The target is a VTC domain-containing protein from Bacteroidota, possibly one domain of a longer chain. Its site combines exposed strands with a neighboring helical surface, and the minibinder facing it has 63 residues and five strands.

Target sequence: MKKDDLARRLYWMSGGASRAGRRPSTRASCVARSIILIVIAAWSRRRSMSMNTANRIDHILCGMRGIRLAELQSASLMRRKDNKYLFSFLSLDGILEAIGDHYRVLEIEGQRSQHYRTVYYDTASHDMYHRHHRGMANRYKVRFRRYLASDEIFLEVKHKDAKGITRKKRIPGTNNELGIRAREEAFLGEHTPFSPEAIGPVLENHFRRITLVRDGRDERLTLDYGLGFRSLIQDRELDFPGISVAEIKYQGHLASSPVHLALRSARITPGRFSKYCIGMAMLHPELKQNRFREKAMRVGKINTHYLTHQKN

Starting binder: DSSYFFYRDGDSFFLPYYYQEGNIEIWIFAFYEDGELTISIRIRLRDDDGESEMLYIVIIIEE

Structures and binding effects alike are computed predictions, not measurements. Every substitution is in the binder, and each mutant is built from and compared with the best design so far.

What do Y4R and F13K do? Binder Y4 grazes target P285, and binder F13 grazes target M297.

Result: The pair is predicted to diminish binding sharply, and no reliable complex emerges. Replacing aromatics with positive charges may disturb the binder's sheet or repel basic target residues. The starting design stays.

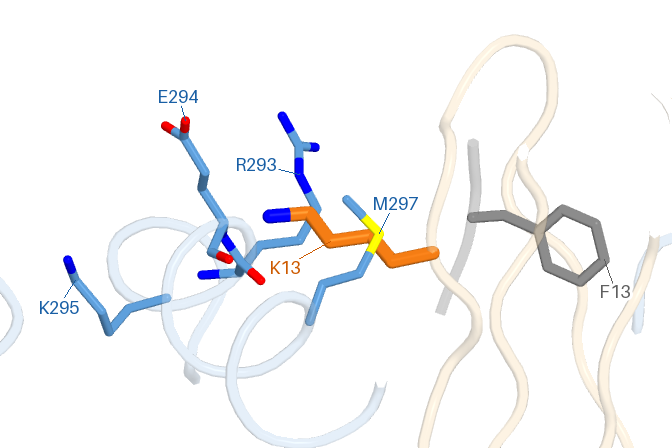
F13K laid onto the earlier pose near target R293, E294, K295 and M297, with the old side chain gray, the new orange and target residues blue. Dashes in these pictures mark polar contacts in a single prediction; the text follows the consensus of the predictions, so the two can differ.

What about Y19D with I28L? Binder Y19 has no lasting target contact, while I28 rests against target M13.

Result: Both are predicted to be tolerated, but neither is kept. The pose shifts and neither new residue holds a contact, suggesting that touching target M13 is dispensable.

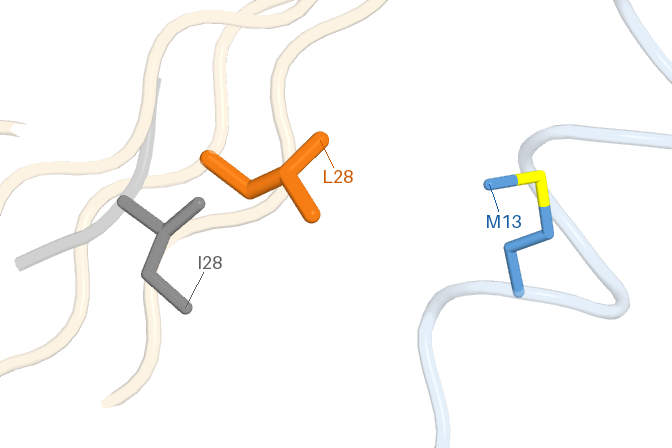
I28L with target M13.

How do I24L and E62N fare? Binder I24 makes no consistent contact, and E62 brushes target S34 and I36.

Result: Predicted binding is about unchanged, and the starting design remains. L24 stays clear of the target, while N62 forms a backbone hydrogen bond with target S34, a bond that needs no particular side chain.

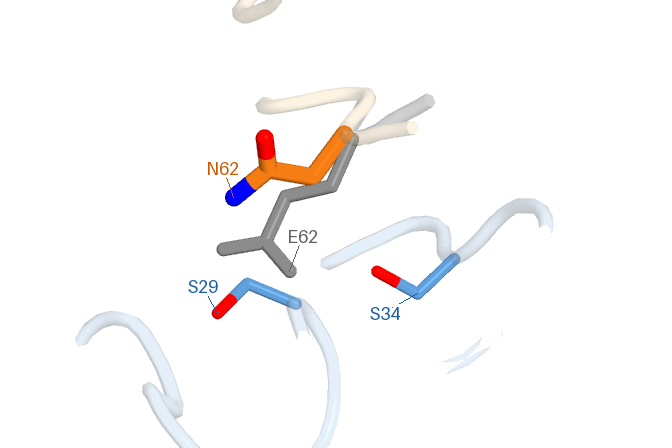
E62N near target S29 and S34, with the old binder laid onto the new pose.

What follows from S3D and E25Q? Binder S3 has no regular partner, and E25 hydrogen-bonds to the backbone of target E237.

Result: This mutant is predicted to boost binding and becomes the best design so far. D3 has no partner either, but Q25 bonds to the backbone of target D235, and binder F29 settles against target L238 and M282. Removing a negative charge beside the target's acidic D235 and E237 plausibly helps, though neither substitution is tested alone.

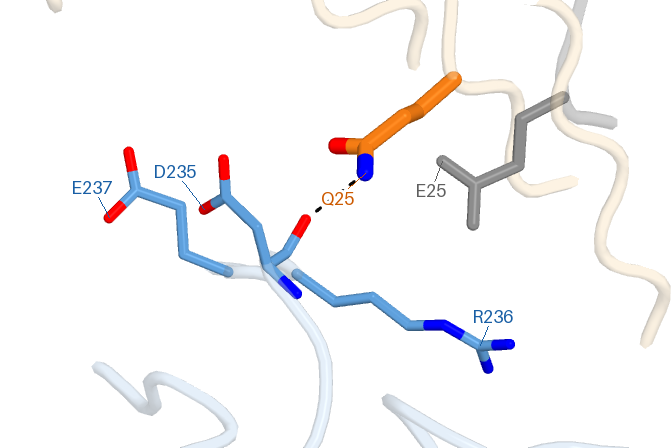
E25Q with target D235, R236 and E237.

What happens with F13Y and R46G? Binder F13 lightly touches target M13 and M297, and R46 forms a salt bridge with target D235.

Result: The combination is computed to be unfavorable and is dropped. Y13 still skims target M297, but the pose shifts and target D235 loses its salt bridges to binder positions 44 and 46. Lost charge pairing is a likely cause, and glycine may also loosen the strand.

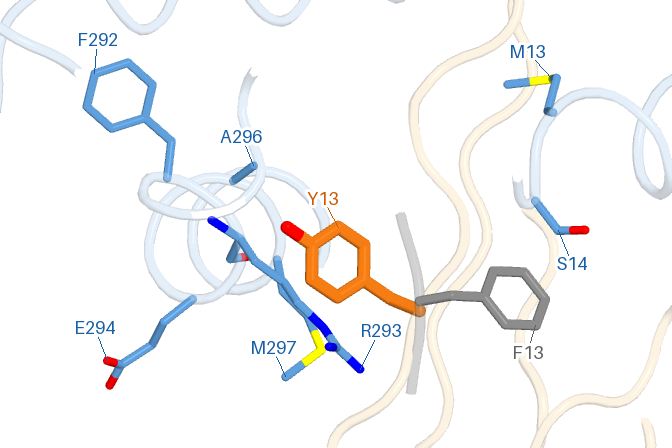
F13Y near target M13, S14, F292, R293, E294, A296 and M297.

How does the design respond to S12N and V58T? Binder S12 grazes target M297, while V58 nestles against target T304 and T308.

Result: The mutant is far less likely to bind, by the model, and is set aside. It adopts a different pose, with N12 grazing target M297 and T58 only brushing target L307 and T308. Threonine has valine's shape but carries a hydroxyl, which may suit this packed position poorly.

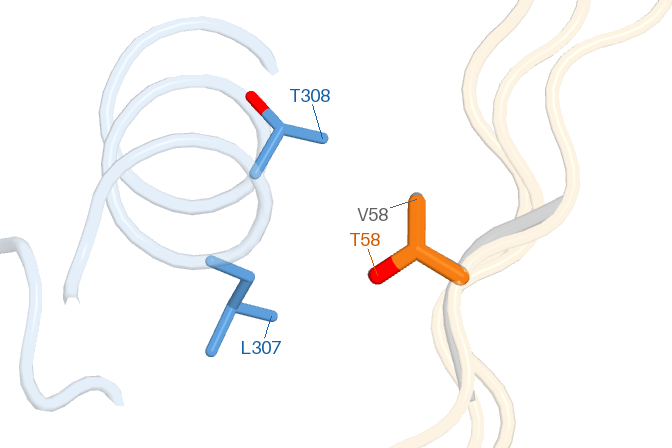
V58T near target L307 and T308, with the old binder laid onto the new pose.

What do L55H and V58F bring? Binder L55 skims target W43, and V58 again starts against target T304 and T308.

Result: The pair is predicted to be very damaging, gives no trustworthy pose and is discarded. Together with V58T, this suggests that position 58 needs a side chain both small and nonpolar, although the accompanying substitutions could contribute in both cases.

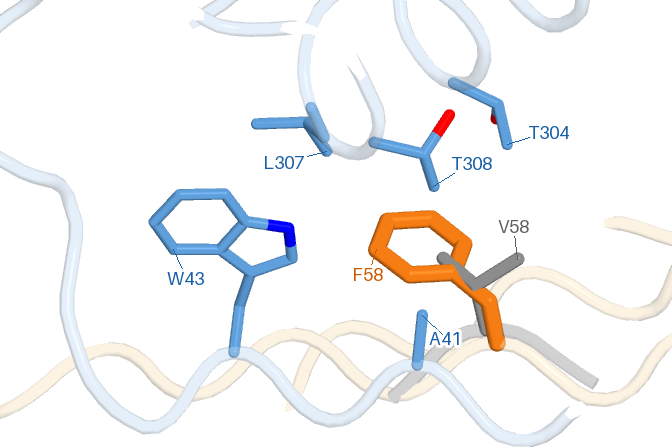
V58F laid onto the earlier pose near target A41, W43, T304, L307 and T308.

What is the effect of Y4M with E21T? Binder Y4 now brushes target R9, and E21 has no stable contact.

Result: These substitutions are predicted to diminish binding and are not kept. In a shifted pose, M4 grazes target P285 and T21 remains without a partner. The contacts offer no clear explanation.

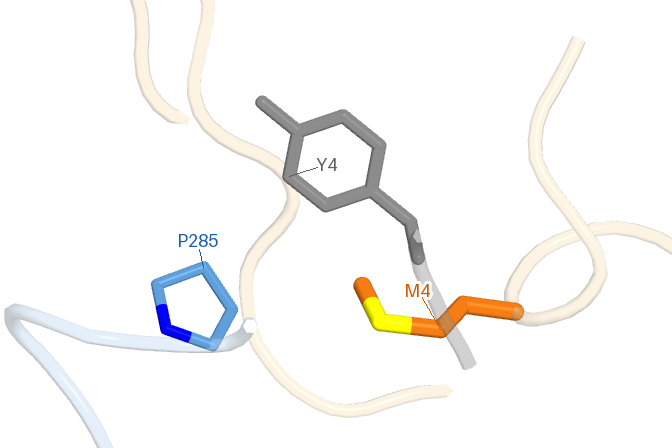
Y4M near target P285, with the old binder laid onto the new pose.

How do Y18N and I57V perform? Binder Y18 lies against target R236 and P285, whereas I57 has no lasting contact.

Result: The mutant is computed to be strongly unfavorable, with no dependable pose, and is dropped. Asparagine cannot supply a broad ring face against arginine and proline, making Y18N the likelier cause.

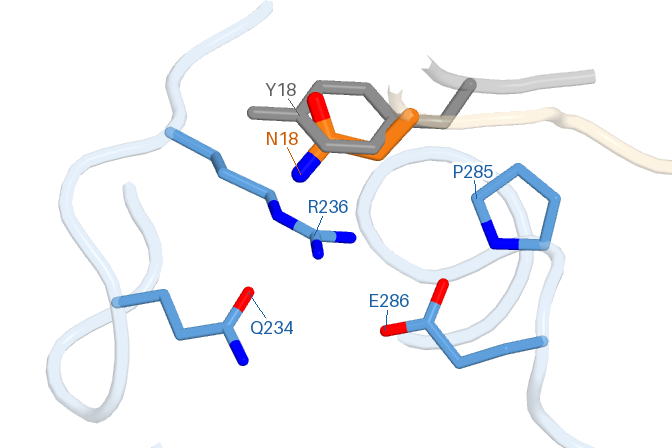
Y18N laid onto the earlier pose near target Q234, R236, P285 and E286.

What comes of F14Y and F31W? Binder F14 rests on target A296 and M297, and F31 on target M297, G300 and K301.

Result: The pair is predicted to be advantageous and is carried forward. Both keep their partners, while Y14 also reaches target R293 and W31 reaches target T304. The larger aromatics probably cover the helix more fully, with target G300 leaving room for tryptophan, but their separate shares are unknown.

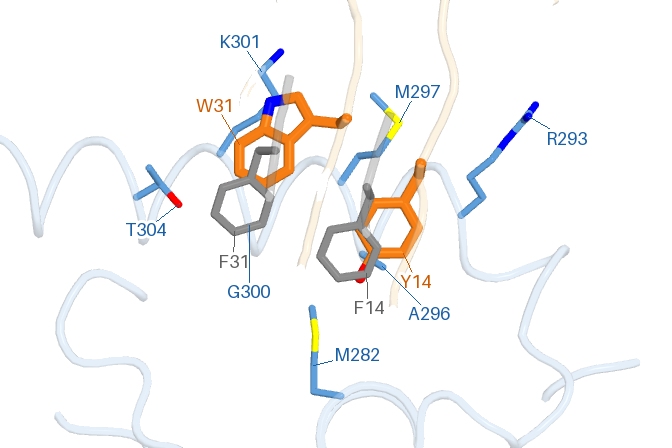
F31W and F14Y with target M282, R293, A296, M297, G300, K301 and T304.

What about P16N with Q20R? Binder P16 sits against target P285, and Q20 has no consistent partner.

Result: This mutant is more likely to bind, by the model, and becomes the best design so far. N16 retains the target P285 contact and hydrogen-bonds to the backbone of target A281 and M282, which proline's side chain cannot do. R20 makes a salt bridge with target D235 and bonds to its backbone. As the pose shifts, binder D3 pairs with target R236. Any of these polar links may contribute.

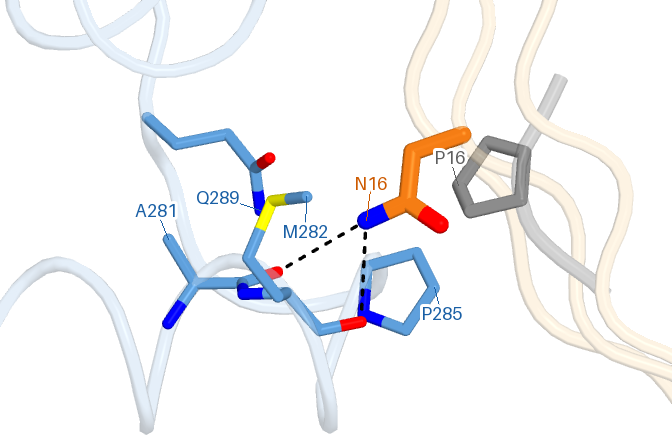
P16N with target A281, M282, P285 and Q289.

How do Y7D and M54V compare? Binder Y7 leans on target R293, and M54 shares a backbone hydrogen bond with target A42.

Result: They are predicted to be tolerated, without gain, and are not adopted. V54 preserves the backbone bond, and binder D7 and D9 form salt bridges with target R293. These may merely offset the lost ring packing.

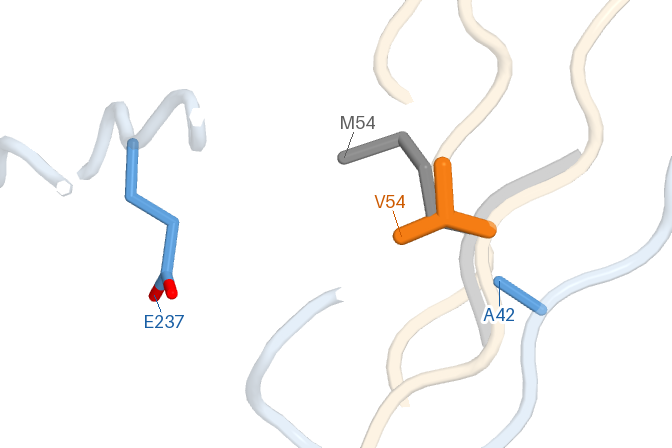
M54V near target A42 and E237.

What if Y7D accompanies F5S? Binder F5 contacts target P285, Q289 and N290, and Y7 contacts target R293.

Result: Predicted binding is about level, so the best design so far stands. The pose shifts, S5 keeps target P285 and Q289, and D7 touches target N290 while pairing with R293. Neither ring appears essential in this combination.

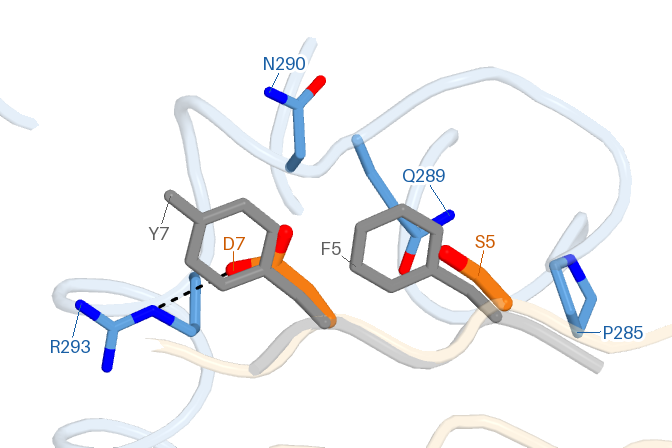
F5S and Y7D with target P285, Q289, N290 and R293.

And Y7D with Y56F? Binder Y7 lies against target R293, while Y56 touches target I40 and L307 and shares a backbone bond with I40.

Result: The change is computed to be neutral and is not kept. D7 again pairs with target R293. In a shifted pose, F56 bonds to the backbone of target A41 and contacts target A41, W43 and L307, while binder M54 and V58 lose backbone bonds. The tyrosine hydroxyl seems dispensable.

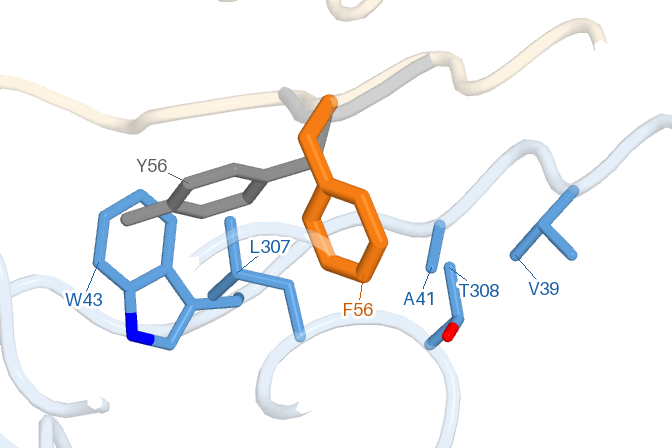
Y56F near target V39, A41, W43, L307 and T308, with the old binder laid onto the new pose.

What do W27V and E63F do? Binder W27 covers target R236 and L238, and the terminal E63 brushes target V31 and R33.

Result: The pair is predicted to be damaging and is dropped. V27 retains target L238 but no longer reaches R236, while F63 rests on target C30 and A32. New packing at the tip probably fails to make up for losing the large central ring.

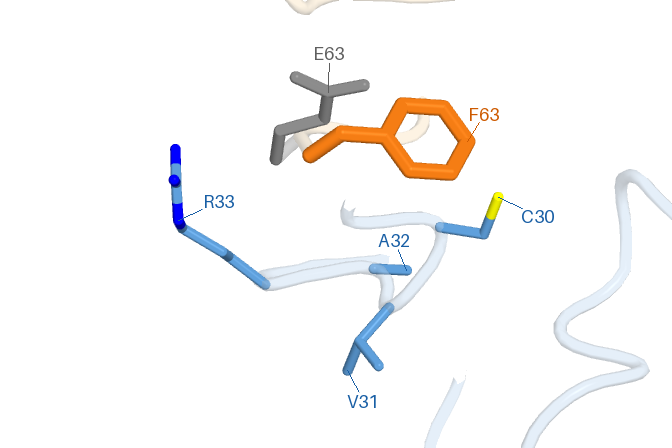
E63F near target C30, V31, A32 and R33, with the old binder laid onto the new pose.

The best design overall carries S3D, E25Q, F14Y, F31W, P16N and Q20R. It is predicted to bind far better than the start, with a confidently modelled interface.

Final binder: DSDYFFYRDGDSFYLNYYYREGNIQIWIFAWYEDGELTISIRIRLRDDDGESEMLYIVIIIEE

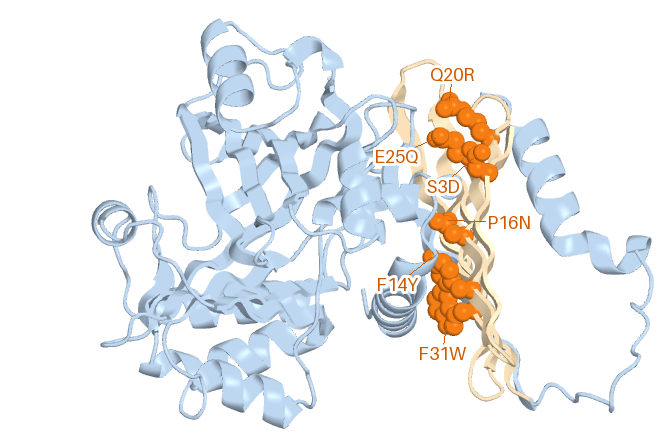
The final complex, with the target pale blue, the binder pale orange and side chains that differ from the start as orange spheres.

The predictions favor a binder whose last strand, from M54 to E62, pairs backbone to backbone with target residues 33 to 42, with a compact nonpolar V58 against target T304 and T308. They favor large aromatics across the sheet: binder Y14 and W31 on the helix around target M297, and binder Y18, W27 and F29 over target R236, L238, M282 and P285. Polar groups complete the fit, with binder N16 bonding to target backbone, neutral Q25 and positive R20, R44 and R46 facing the target's acidic D235 and E237, and binder D3 meeting target R236.

Since substitutions come in pairs, the cautions are inferences. The predictions argue against shrinking binder Y18 or W27, removing R46, making position 58 polar or bulky, and replacing Y4 and F13, especially with positive residues. Extra salt bridges to target R293 bring no predicted gain in the combinations tried.